A binder that settles on a surface mixing acidic side chains, hydrophobic patches and exposed backbone has to pay for the water it displaces. Each polar group it buries needs a partner, and each nonpolar group needs a surface that fits. The site considered here, on a bacterial DUF695 domain-containing protein, posed this problem across helices, strands and the loops between them. All structures and binding effects described were computed, and none was measured experimentally.

The target sequence was: MSFLSRLFDRSAPQPVQDQAVLIYLDGQGLPDEVYTDCDLMTLEEKLEYELGSGKLGVVDGNEVGPREITIFLYGADAEAMVRGIEPILREYPLCNGARVVVRRGAPGAELREFLVEA

The starting design, a 66-residue minibinder, was: GQDIYARDDEEAREIYDALSAEFPGEIELYEEDGELYVRAFIKDSGVTLKDIMKALSDYYSIIKRV

In the starting model, the binder's N-terminal loop ran beside the target strand carrying N62, E63 and V64. Its second helix reached target D32, Y35 and I69 and the loop around P66. Each variant was built from the running best and compared with it.

The first variant carried L49Y. Binder L49, in the second helix, lay against target Y35, I69 and L94. On this prediction, the substitution weakened binding. No reliable bound arrangement emerged, so there were no new contacts to inspect. A rigid ring ending in a hydroxyl may have fitted poorly where the smaller leucine had sat. The starting design remained the running best.

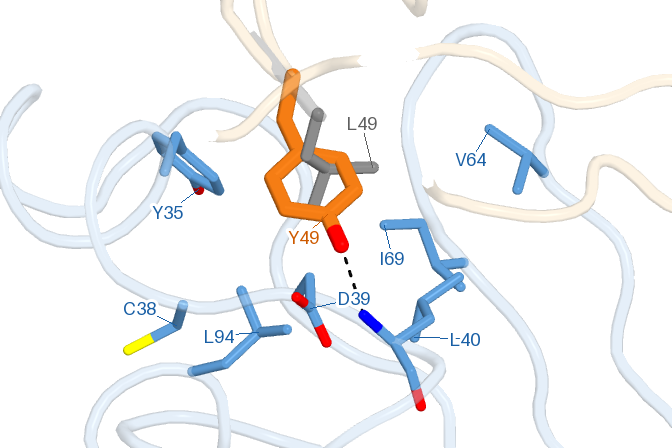
L49Y with target Y35, I69 and L94 nearby; in the close-ups the old side chain is gray, the new one orange and the target's residues blue. These views use one predicted model apiece and draw its polar contacts as dashes; the text counts only contacts that most of the models share.

Next came L49E, which put a carboxylate in place of the leucine touching target Y35, I69 and L94. As for this substitution, the binder ended up binding worse in the model, and it was dropped. Its placement on the target was again uncertain. Burying a charge among nonpolar groups is costly, and nearby acids such as target D39 could have added repulsion.

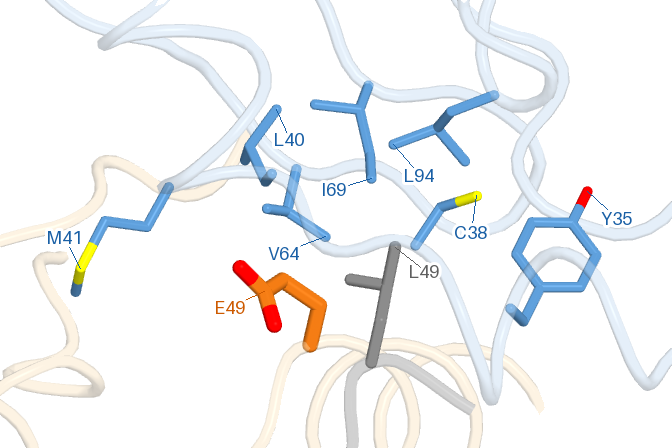
L49E among target residues including Y35, L40, I69 and L94.

E26V changed a binder loop residue that had no persistent contact with the target. With valine in place, the binder was predicted to bind better. V26 made no lasting contact either, but elsewhere the backbone of binder G1 gained a hydrogen bond to target N62, and binder K43 formed a salt bridge with target E45. Removing a negative charge may have helped against an acidic target, although the contacts did not explain how the effect arose. This variant became the running best.

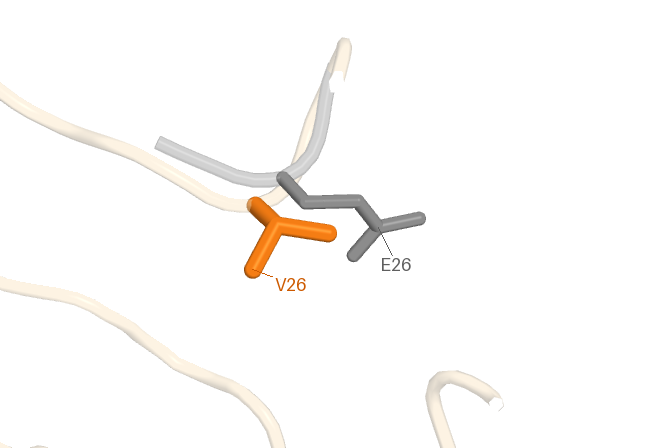
E26V, with no target residue close enough to be drawn.

L56F enlarged a leucine in the binder's second helix that rested on target V64, G65 and P66. The prediction was for much weaker binding, and leucine was retained. The variant could not be docked with any certainty. Glycine and proline offer a surface made largely of backbone and a rigid ring, which perhaps left little room to accommodate a phenyl group.

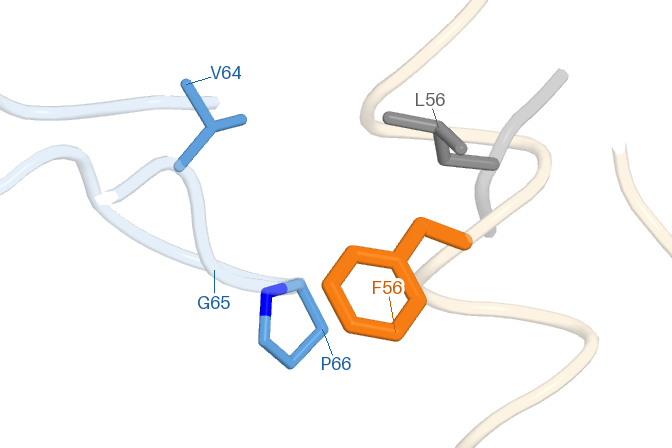
L56F beside target V64, G65 and P66.

L49S shortened the binder leucine that, in the running best, touched target I69 and L94. This binder ended up with far worse predicted binding and was set aside. It had no well-defined position on the target. Serine was probably too short to cover the nonpolar surface or to reach polar partners farther away.

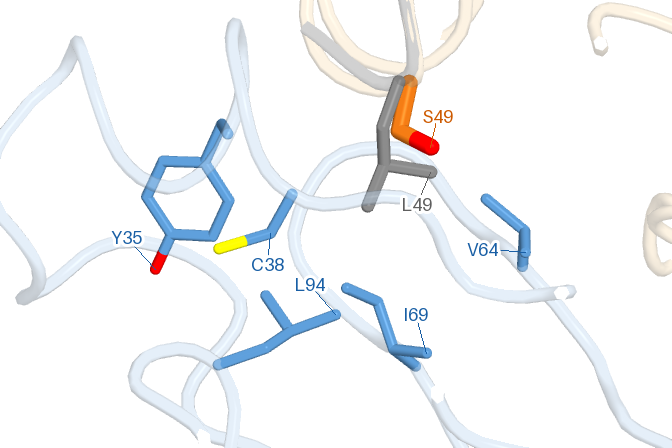
L49S laid onto the earlier design's pose, near target Y35, I69 and L94.

Y60G removed the side chain of a binder tyrosine that leaned on target P66. With glycine there, the binder was expected to bind much worse, so tyrosine stayed. No trustworthy complex was obtained. Aromatic rings stack well against proline, and glycine also tends to destabilize helices, so either lost packing or a looser second helix could have been responsible.

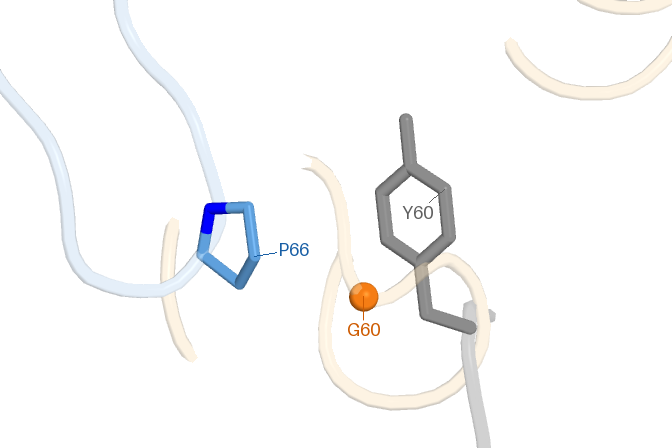
Y60G laid onto the earlier design's pose, with target P66.

K50N replaced a binder lysine that lay along target D32 and Y35, formed a salt bridge with D32 and shared a backbone hydrogen bond with Y35. On this prediction, binding became much weaker, and the substitution was discarded. The model left the binding mode unresolved. Asparagine lacks both the charge and the long aliphatic stem of lysine, so it probably gave up ion pairing and packing together.

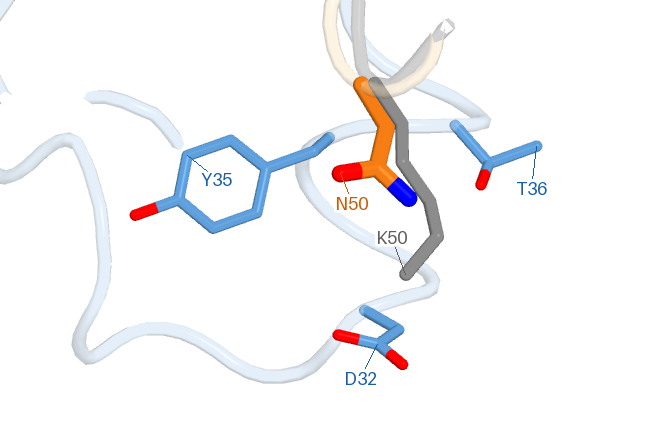
K50N near target D32, Y35 and T36.

L49M exchanged the binder leucine next to target I69 and L94 for an unbranched, more flexible hydrophobic residue. As for methionine, the modelled binder ended up binding far worse, with no dependable placement, and the running best stood. Hydrophobicity alone was evidently not enough at this position. Shape may have mattered, but there were no contacts from which to judge.

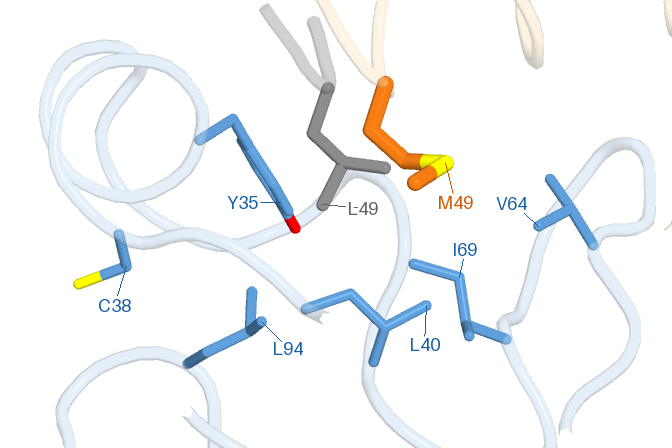
L49M among target residues including Y35, V64, I69 and L94.

D3N turned an acid into an amide in the binder's N-terminal loop. The backbone of D3 had hydrogen-bonded to target N62 and paired with the backbone of target V64. With asparagine in place, the binder plausibly bound better, according to the calculation. N3 kept those bonds and added one from its side chain to the backbone of N62, while binder I4 came into contact with V64. An amide can donate a hydrogen bond to a backbone carbonyl, which a carboxylate cannot, and this probably helped. D3N joined E26V in the running best.

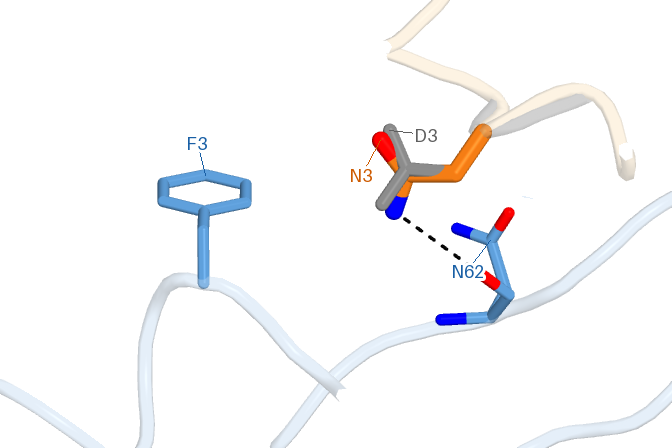
D3N with target F3 and N62.

I4L moved the branch point of the binder side chain that now touched target V64. The prediction was for weaker binding, and isoleucine was kept. L4 still touched V64, while binder K43 lost a contact with target D39. Beta-branched residues favor an extended backbone, so isoleucine may have suited this strand-like stretch better, though the contacts did little to explain the difference.

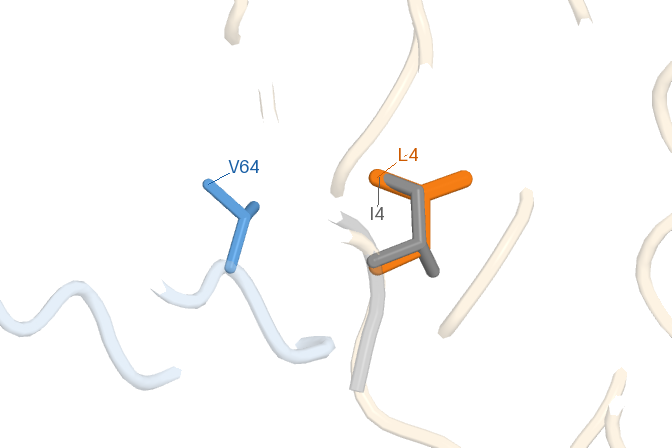
I4L beside target V64.

The next variant combined L49Q and M53Q in the binder's second helix. L49 had touched target I69 and L94, and M53 had lain against target G27, P66, R67 and I69. As for this pair, the binder ended up with better predicted binding. Q49 rested on target Y35 and D39, shared a backbone hydrogen bond with Y35 and reached the backbone of L40 with its side chain. Q53 hydrogen-bonded to the backbone of target G27, G65 and P66 while still touching G27 and I69. Binder K43 lost its contact with D39.

Glutamine offers a nonpolar stem with a neutral tip that both donates and accepts hydrogen bonds. That combination may have satisfied exposed target backbone in a way that tyrosine, glutamate, serine and methionine could not at position 49. Neither glutamine was tested alone, however, so the credit belonged to the pair. Both entered the running best.

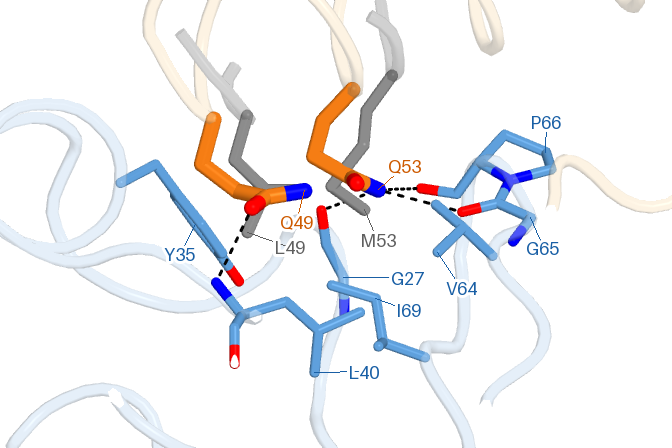
M53Q and L49Q with target residues including G27, Y35, L40, G65 and P66.

Y5L and K43R were then made together. Binder Y5 had touched target E63 and paired its backbone with that of V64, while binder K43 only grazed target E45. With both in place, the binder was expected to bind about as well as before. L5 kept the tyrosine's contacts and added target G65. R43 formed salt bridges with target D39 and E45, touched M41 and hydrogen-bonded to T42. Meanwhile, binder Q2 lost target M41, and binder Q49 gained I69 but lost D39 and its bond to the L40 backbone. Gains and losses may have cancelled, and neither substitution was carried forward.

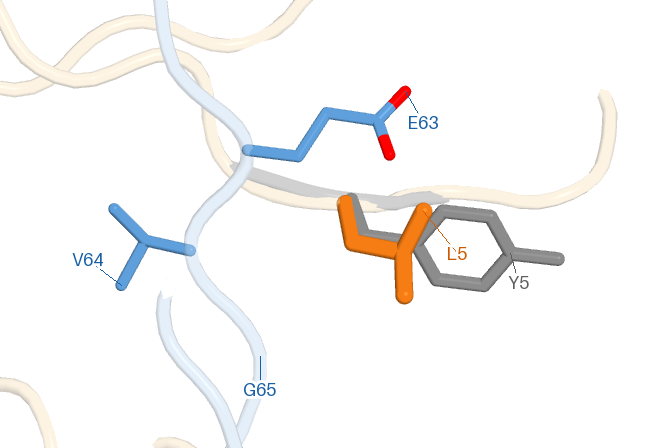
Y5L beside target E63, V64 and G65.

Q2I placed a branched hydrocarbon where the binder's glutamine had touched target L40, M41 and V64. On this prediction, binding became much weaker, and glutamine was retained. I2 kept M41 and V64 but lost L40, and the binder shifted on the target. Binder Q53 picked up contacts with target V64, P66 and the E68 backbone. However, binder I4 left V64, binder T48 left target T36, and binder Q49 lost its backbone bond to Y35. Branching close to the backbone may have forced a rearrangement that spread across the interface.

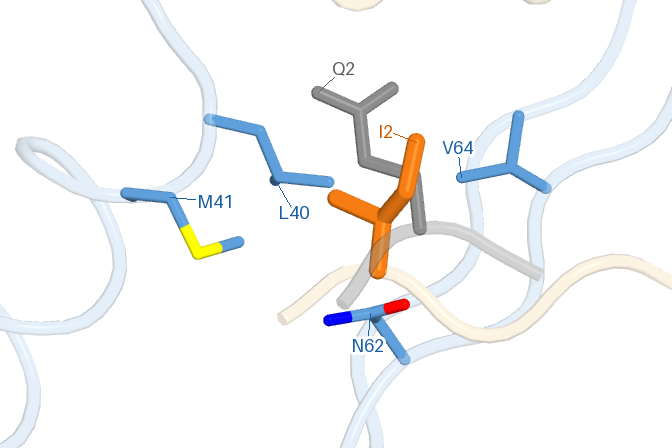
Q2I with target L40, M41, N62 and V64.

Y5H gave a smaller ring to the binder position that touched target E63 and paired with the V64 backbone. As for histidine, the binder ended up binding about as well in the model, so the running best was unchanged. H5 preserved both interactions and added a hydrogen bond to E63, which perhaps only replaced bonds to water. Tyrosine, leucine and histidine all maintained the backbone pairing, suggesting that it mattered more than the side chain.

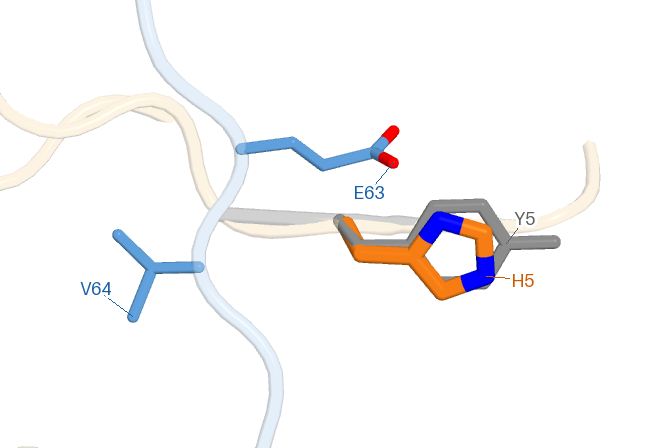
Y5H beside target E63 and V64.

Another variant paired N3H with Q53F. Binder N3 had hydrogen-bonded to both the side chain and backbone of target N62 and to the V64 backbone. Binder Q53 had bonded to the backbone of target G27, G65 and P66 and touched G27 and I69. With the two rings in place, the binder was predicted to bind far worse, and the pair was rejected. No credible complex emerged. Phenylalanine cannot supply glutamine's hydrogen bonds, and histidine differs from asparagine in size and geometry, so either or both could have been at fault.

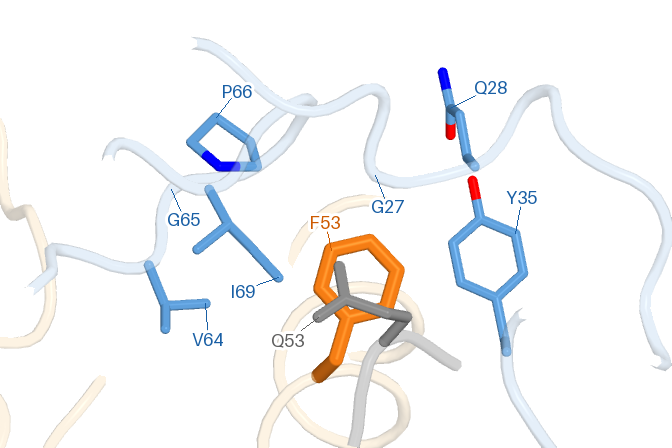
Q53F among target residues including G27, G65, P66 and I69.

I4V and Q49Y were also combined. Binder I4 had touched target V64, while binder Q49 had lain against target Y35 and D39 and hydrogen-bonded to the backbone of Y35 and L40. The prediction was for much weaker binding, and neither substitution was kept. The binder's position could not be established. Tyrosine had already fared poorly at 49, which made it a suspect, but the shorter valine could also have contributed.

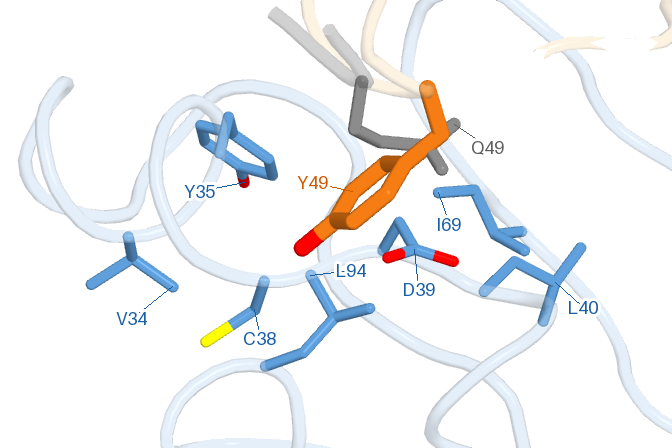
Q49Y laid onto the earlier design's pose, near target Y35, D39, L40 and I69.

The overall best design carried D3N, E26V, L49Q and M53Q. It was predicted to bind far better than the starting design, and its interface was modelled with confidence.

Its sequence was: GQNIYARDDEEAREIYDALSAEFPGVIELYEEDGELYVRAFIKDSGVTQKDIQKALSDYYSIIKRV

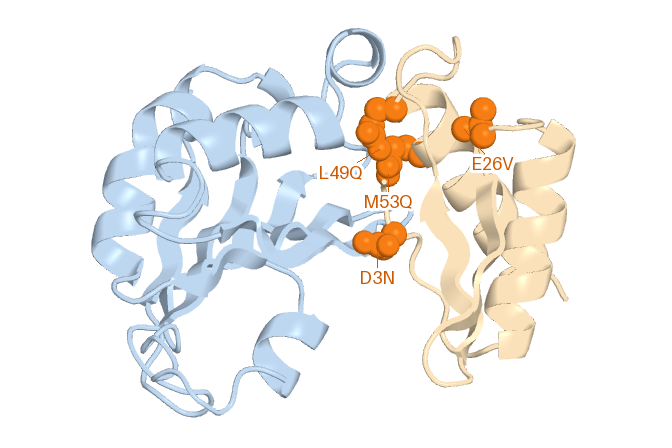
The whole final complex, with the target pale blue, the binder pale orange and the side chains that differ from the start shown as orange spheres.

Taken together, the predictions favored a binder that satisfied the target's exposed backbone while packing closely around it. Along target N62 to V64, they favored backbone pairing through binder positions 3 and 5, with glutamine at 2, a neutral amide at 3 and isoleucine at 4. The side chain at 5 was more forgiving. Away from the interface, valine was preferred to glutamate at 26.

In the binder's second helix, the predictions favored glutamines at 49 and 53 as a pair, reaching the backbone of target L40, G27, G65 and P66. They also favored a long, positive K50 at target D32, a compact L56 over V64 to P66, and an aromatic Y60 against P66. The choices to avoid were isoleucine at 2, leucine at 4, a lone change to tyrosine, glutamate, serine or methionine at 49, asparagine at 50, phenylalanine at 56, glycine at 60, and rings at 3 and 53 together.